Client: A tryptophan sits in a loop beside the strands that form this site. What protein am I looking at?

Consultant: A Hint domain-containing protein from Caulobacter, possibly just one domain of it, paired with a 74-residue minibinder. Every structure and outcome here is a model's prediction, untested by experiment.

Client: The target sequence is: MLANGTQIAISATETKSIEDLRAGDTIWAAGLGRDWKAATVQFSSGTGPDSAFQAVQCILDGGRELICVRRQKLLTTRGLLSTENIWPGDKLIQADGQTVQIVALALGTSTRGEHAVATSTRPTSNPEGHLIVAQGVIVADYMLSVGSWSAHQEAPVS

The starting binder is: SLKPFNPEDAEEYFVIRVFPEDAKDFLKNTKFGLYSKKNPDKGSVKISFDEEDAEIEEEDGIATIYIPPEHLKN

A model of the two together, with the target as the first chain:
Amino acid sequence: MLANGTQIAISATETKSIEDLRAGDTIWAAGLGRDWKAATVQFSSGTGPDSAFQAVQCILDGGRELICVRRQKLLTTRGLLSTENIWPGDKLIQADGQTVQIVALALGTSTRGEHAVATSTRPTSNPEGHLIVAQGVIVADYMLSVGSWSAHQEAPVS
Amino acid sequence: SLKPFNPEDAEEYFVIRVFPEDAKDFLKNTKFGLYSKKNPDKGSVKISFDEEDAEIEEEDGIATIYIPPEHLKN
Repeated sequence: MLANGTQIAISATETKSIEDLRAGDTIWAAGLGRDWKAATVQFSSGTGPDSAFQAVQCILDGGRELICVRRQKLLTTRGLLSTENIWPGDKLIQADGQTVQIVALALGTSTRGEHAVATSTRPTSNPEGHLIVAQGVIVADYMLSVGSWSAHQEAPVS
Repeated sequence: SLKPFNPEDAEEYFVIRVFPEDAKDFLKNTKFGLYSKKNPDKGSVKISFDEEDAEIEEEDGIATIYIPPEHLKN
């Protein structure tokens, strides 16, 4: 789950707020090889606006932010990790494969509401077609984030 | 081994992880889109605090700062 207002890539050049994505809409998706292509949103659910949730705010070098739940998986140079296991100095991977460093993380409450999208209707441990771009960085979609098969989380990113 | 955020700490604190050398200057110049559950304010918050008013733990070269909500300033 990501905070409402999170900008999700819908093509190579365009983004949309996560809460505005619905089942049947286009989303820009890939696997670990960054094979970006148009995919279809198969799952979309959220709280609506003005809803409180426990959140982690990731602050990136250059001032960009990402606000998500503790268990949201982010693609890092150490692999695909839950946000609760990410620290200052960790590097997130951008859609073009360049990295950006996390300079701070905060744990608190957001009132923006939260939303989830995925390219499938069922949880998966397979990242193919389930990596999306949020605030310019590669993250797991909802069904990959809630997937219980951790063996792929430990695989090398190359 | 780095420890995950403890969700129970967010019941009483605004919790920040940052490099120790950057903590004061970075935090004073940064707005956060989060707040403490005990003292919820809307919108982004600039953090201002005296070191004596915050609990600071350091592990593996990273500072974790626990700020009681009464010491958060706009």

How do they meet?

Consultant: The tryptophan is target W87, touched by binder L2, R17 and I62. Binder V15 and R17 pair their backbones with target L107 and L105, while the loop from binder F32 to Y35 lies across the target's strands. Mutations are always in the binder, and each round is compared with the best design so far, the reference.

Client: Say we introduce Y13G and Y35S. Y13 grazes target L107; Y35 rests against T109, S110 and T111, with a backbone hydrogen bond to T109. Gain, loss, or no real change in binding?

Consultant: No real change is predicted, so the starting design stays. S35 keeps the backbone bond without the ring's packing, and G13 brushes target L107 and G108. The ring may be dispensable, or the mutations may offset each other.

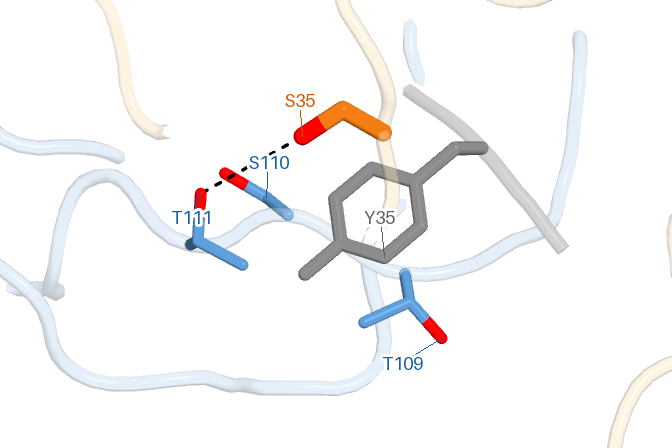
Y35S beside target T109, S110 and T111, with the old side chain gray, the new one orange and target residues blue. Throughout, dashed lines are the polar contacts of just the one model drawn; only those that persist from model to model count as bonds in the text.

Client: K37 lightly touches target T109, and G43 has no steady contact. Does a K37A, G43P variant bind more tightly?

Consultant: No, it is predicted to bind far less tightly, with no reliable pose. Proline forbids many backbone shapes open to glycine, so G43P may disturb the fold, though this pair cannot establish that.

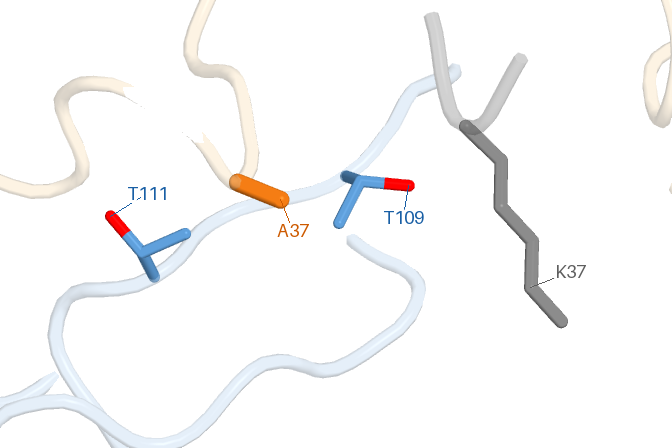
K37A near target T109 and T111, with the variant laid onto the earlier design's pose.

Client: Would you expect F19D with I62P to loosen the hold? F19 lies against target P88 and G89, and I62 against W87 and P88.

Consultant: Yes, the predicted hold loosens greatly, and no trustworthy pose emerges. Aspartate brings charge to a nonpolar patch, and proline removes a backbone hydrogen-bond donor from a binder strand. Either could be responsible.

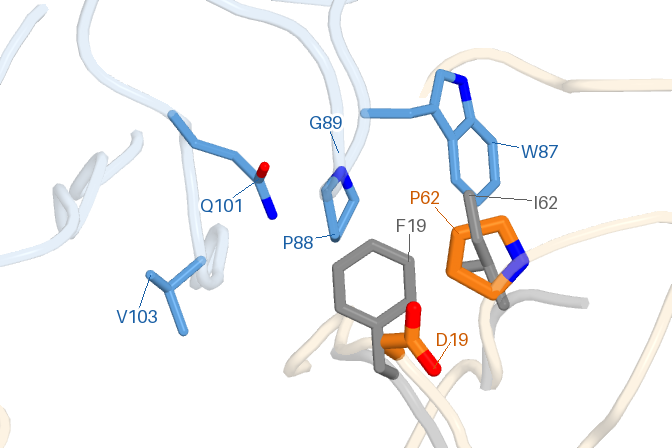
F19D and I62P with target W87, P88, G89, Q101 and V103.

Client: Try S1G with Y35S. S1 has no stable contact, and Y35 still covers target T109 to T111. Gain, loss, or neither?

Consultant: A predicted gain, and this becomes the reference. S35 retains its backbone bond to target T109, and binder K37 adds a backbone hydrogen bond there. Binder L34 reaches target I67 but leaves L107. A smaller residue may let the loop settle differently, although S1G could contribute.

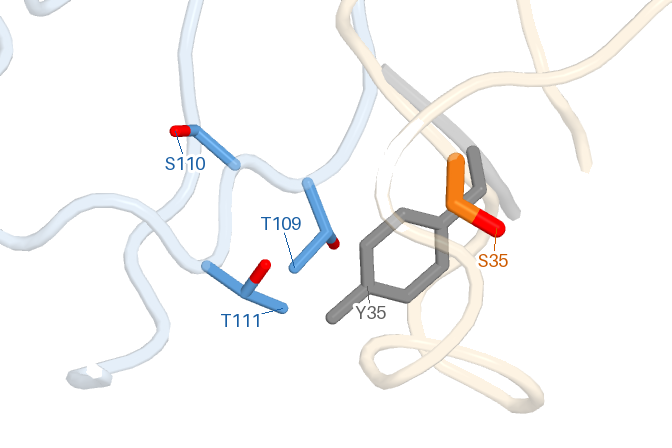
Y35S alongside target T109, S110 and T111.

Client: S35 has only that backbone bond to target T109, and binder A54 has no regular partner. Does S35Y with A54L bind more tightly?

Consultant: No, less tightly in the prediction. Tyrosine regains packing against target T109 and T111, but binder K37's hydrogen bond disappears, and L54 finds no partner. That fits a preference for serine at 35, with A54L clouding the comparison.

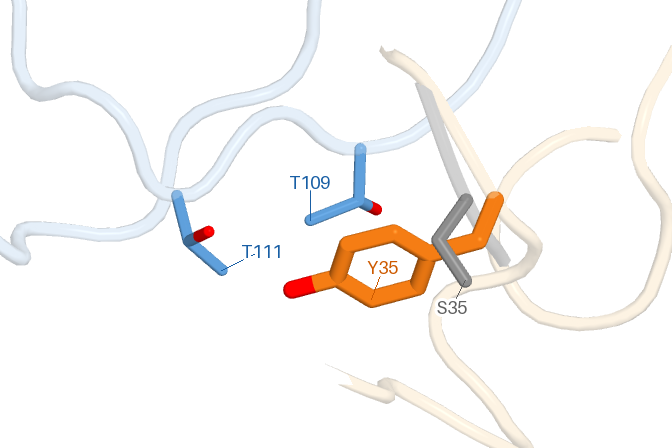
S35Y next to target T109 and T111.

Client: Would F19P and S36P loosen the hold? F19 covers target P88 and G89, while S36 skims T109.

Consultant: Yes, the modelled hold loosens. P19 keeps target P88 but loses G89, P36 still skims T109, and binder K37's hydrogen bond goes. Both replacements of F19 come in losing pairs, suggesting that its broad ring suits this patch.

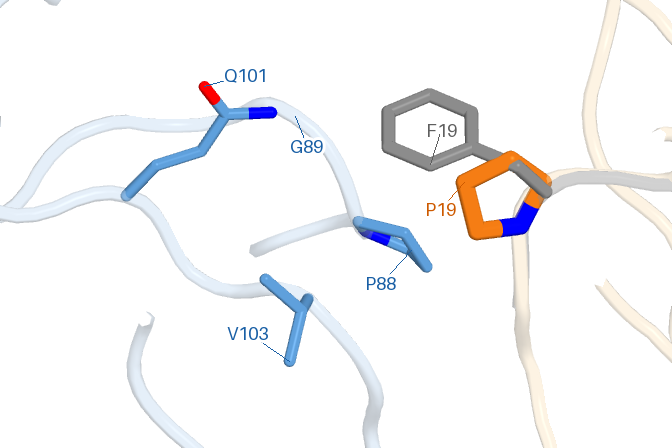
F19P with target P88, G89, Q101 and V103.

Client: Say we make L2I and K3N. L2 leans on target W87, which K3 only brushes. What happens to binding?

Consultant: A large predicted loss. Neither new residue holds a contact, and their neighbours rearrange: binder F5 leaves target L105 for R70 and E84, and binder P7 loses its hydrogen bond to Q54. Leucine's shape may fit the tryptophan better than isoleucine's, but K3N could matter too.

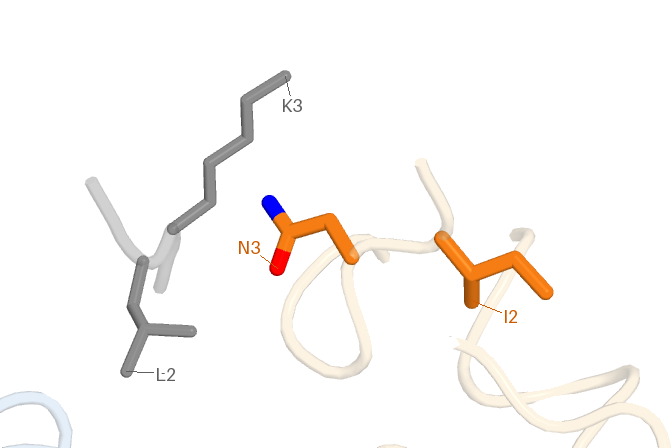
L2I and K3N, with the old binder laid onto the new pose and no target residue close enough to draw.

Client: Y13 grazes target L107. L34 nestles among target A55, V56, Q57, I67, A106 and G108 to S110. Is Y13Q with L34A a tighter binder?

Consultant: No, it is predicted to be far weaker. Both positions lose contact, the pose shifts, and binder G33, S35 and K37 lose their hydrogen bonds to the target. Leucine probably anchors this loop with nonpolar bulk that alanine lacks, though Y13Q is not excluded.

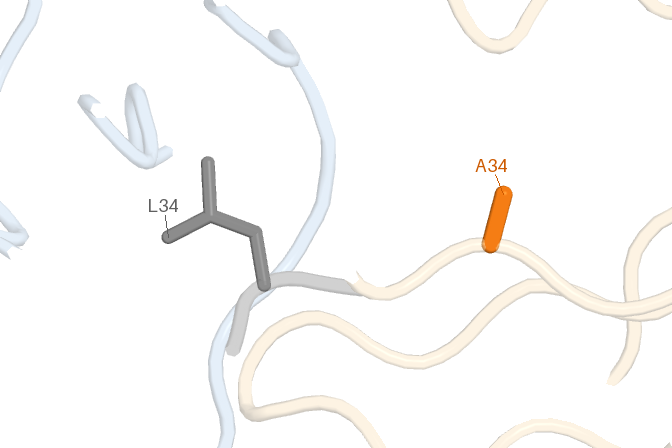
L34A, with the old binder laid onto the new pose and no target residue within drawing range.

Client: Would F14L with S36P loosen things? F14 sits against target A106 and G108, and S36 just reaches T109.

Consultant: No, the predicted hold tightens, making this the reference. L14 only brushes target A106 to G108, P36 still skims T109, and binder L34 trades target I67 for L107. The contacts offer little explanation. Proline might stiffen the loop, but it also appears in the earlier loss with F19P. K37's hydrogen bond vanishes here too, so it seems dispensable.

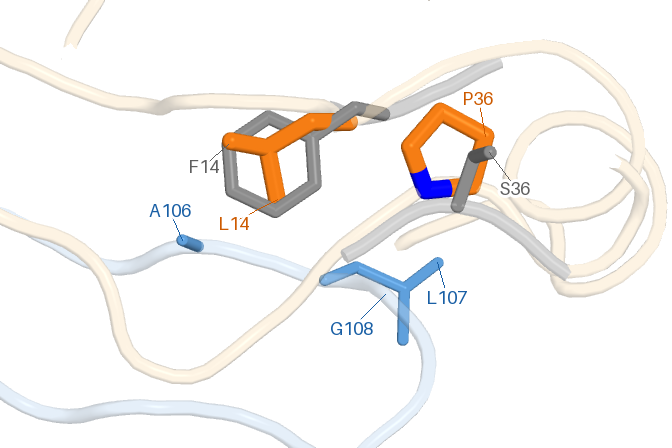
F14L and S36P with target A106, L107 and G108.

Client: Consider V18P and I67V. V18 touches target A104; the binder's own I67 has no steady target contact. Gain, loss, or no change?

Consultant: A large computed loss. Neither replacement contacts the target, the pose moves, and binder F26 leaves target I59. Proline probably distorts the strand that pairs with the target, although I67V might affect the binder's internal packing.

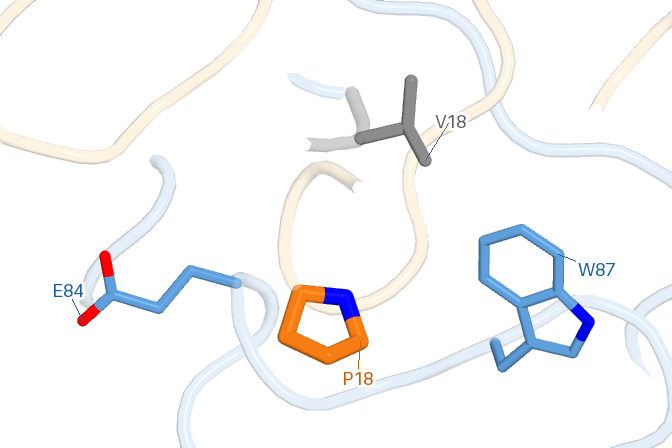
V18P with target E84 and W87, the old binder laid onto the new pose.

Client: R17 touches target P88 and bonds to the L105 backbone, while K31 grazes Q57. Does R17Y with K31I bind more tightly?

Consultant: No, the model has it binding less tightly. Y17 keeps the backbone bond and lies against target W87, P88 and L105; I31 still grazes Q57. The added packing brings no net benefit, and the contacts don't explain the loss.

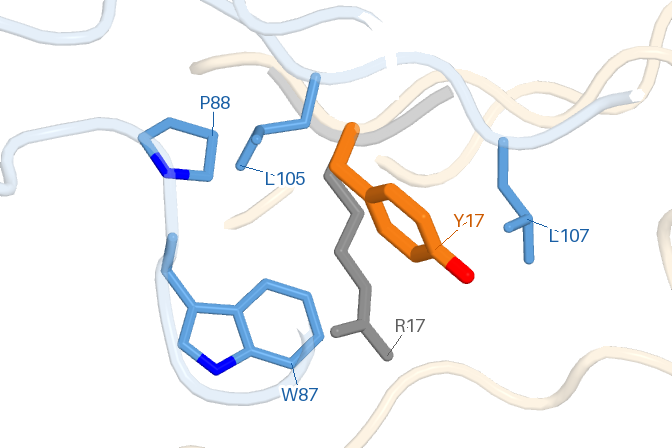
R17Y among target W87, P88, L105 and L107.

Client: Would L14I and V15S loosen the hold? L14 brushes target A106 to G108, and V15 pairs with the L107 backbone.

Consultant: Yes, it is expected to loosen greatly. S15 keeps the backbone bond, but I14 slips away from target G108 and binder L34 loses V56. Serine favors strands less than valine does, so the paired strand may be less stable, though either mutation could be the cause.

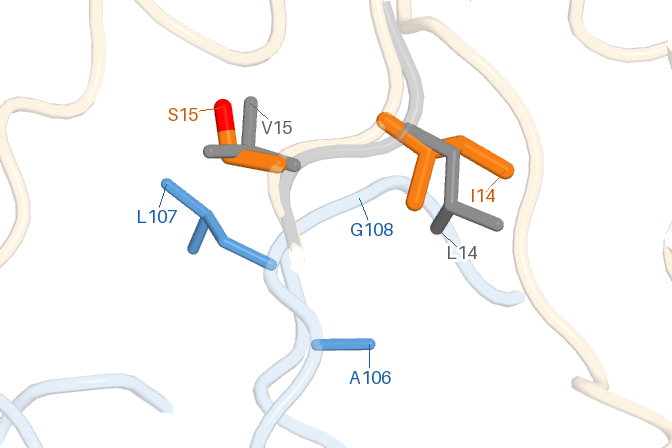
V15S and L14I along target A106, L107 and G108.

Client: Say we combine L34A and S35N. L34 spans target A55 to Q57 and A106 to S110, and S35 bonds to the T109 backbone. Which way does binding go?

Consultant: Toward a large predicted loss. A34 retains only target G108, and binder F32 leaves target I59, while N35 preserves the backbone bond. L34A now features in heavy losses with different partners, strengthening the case for leucine as an anchor.

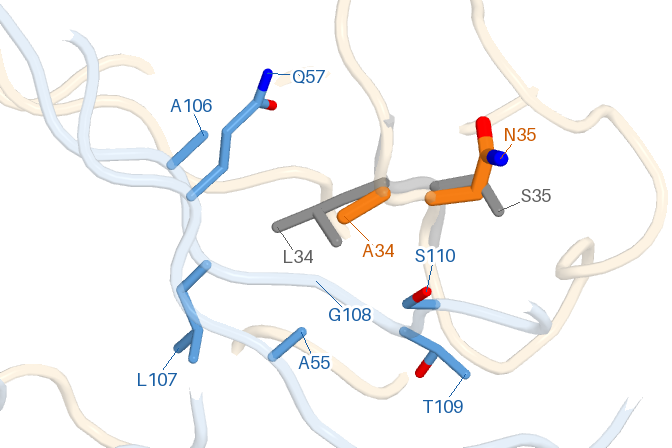
L34A and S35N with target A55, Q57 and A106 to S110.

Client: Neither S44 nor F49 has a steady target contact. Does S44P with F49T bind more tightly?

Consultant: Yes, more tightly by prediction, and it becomes the reference. Neither new residue engages the target, and binder F5 loses target V56, so contacts don't account for it. An effect on the binder's own loops is plausible.

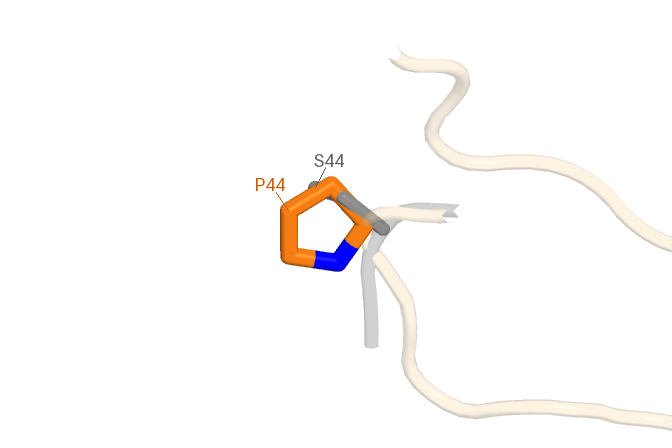
S44P, with no target residue near enough to draw.

Client: G33 makes a backbone hydrogen bond to target Q57, and P68 has no lasting contact. Would G33P with P68L loosen the hold?

Consultant: Yes, drastically in the prediction, leaving no dependable pose. One mutation constrains an interface loop and the other frees the backbone elsewhere; this round cannot separate them.

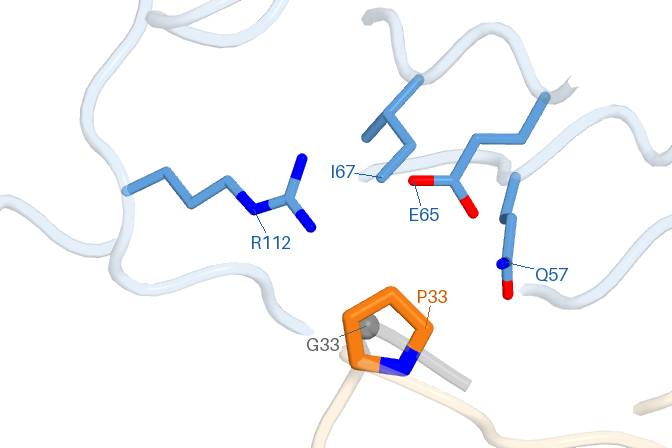
G33P near target Q57, E65, I67 and R112.

Client: Take E21K and K37A. E21 has no steady partner, and K37 skims target T109. Gain, loss, or no real change?

Consultant: No real change is predicted, so the reference stays. K21 makes no stable contact, and A37 still skims target T109. With K37A apparently tolerated, G43P becomes the likelier cause of their earlier joint failure, although the reference has changed since.

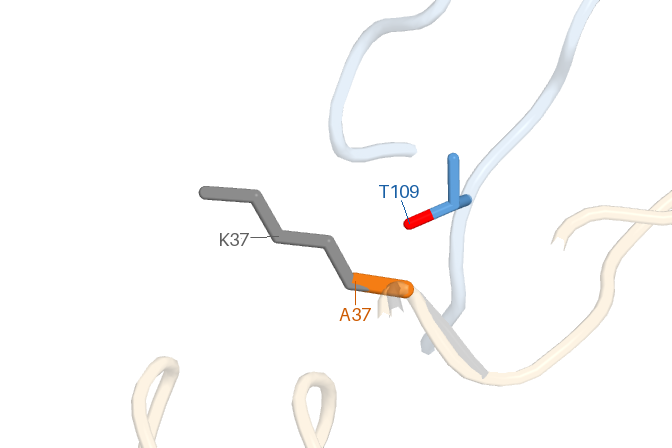
K37A beside target T109.

Client: Does G33P with K37A bind more tightly? G33 bonds to target Q57, and K37 brushes T109.

Consultant: No, about as tightly in the model, so neither is kept. P33 rests against target Q57 in place of the hydrogen bond, and A37 still brushes T109. Binder F32 and L34 shed some packing, while A10 gains target Q54. Proline evidently can fit here, which points to P68L, or that combination, for the earlier collapse.

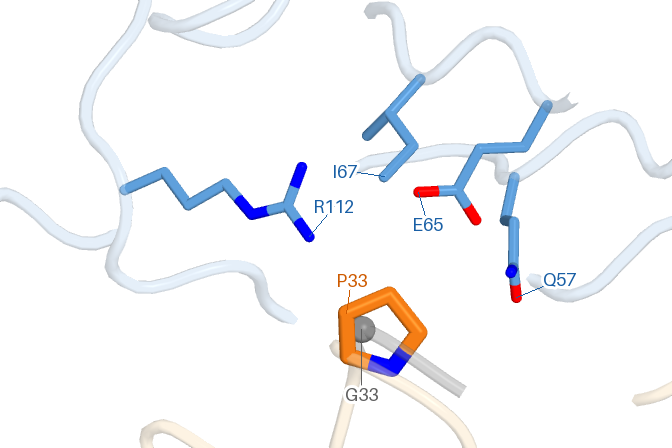
G33P with target Q57, E65, I67 and R112.

Client: Which design comes out best?

Consultant: The one carrying S1G, F14L, Y35S, S36P, S44P and F49T. It is predicted to bind far better than the start, with a confidently modelled interface that includes a salt bridge from binder K42 to target D50.

Its sequence is: GLKPFNPEDAEEYLVIRVFPEDAKDFLKNTKFGLSPKKNPDKGPVKISTDEEDAEIEEEDGIATIYIPPEHLKN

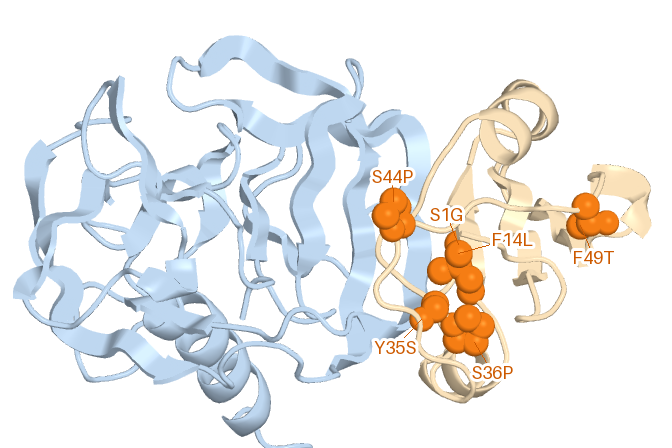
The final complex, with the target pale blue, the binder pale orange and side chains that differ from the start as orange spheres.

Client: So what does this target want from a binder?

Consultant: The predictions favor an intact binder strand pairing with target L105 and L107, with valines at 15 and 18 and arginine at 17. They favor leucine at binder 34, seated between target A55 to Q57 and A106 to S110, followed by a small serine bonding to T109. Nonpolar side chains suit the rest: binder L2 on target W87, F19 and I62 around P88, F5 on L105 and L107, and F26 and F32 by I59.

Because the mutations come in pairs, individual credit remains an inference. Still, the predictions argue against shrinking binder L34, replacing F19 with aspartate or proline, putting proline at 18, 43 or 62, or replacing P68 with leucine. Extra aromatic packing at binder 17 or 35 brings no predicted reward in the pairs tried.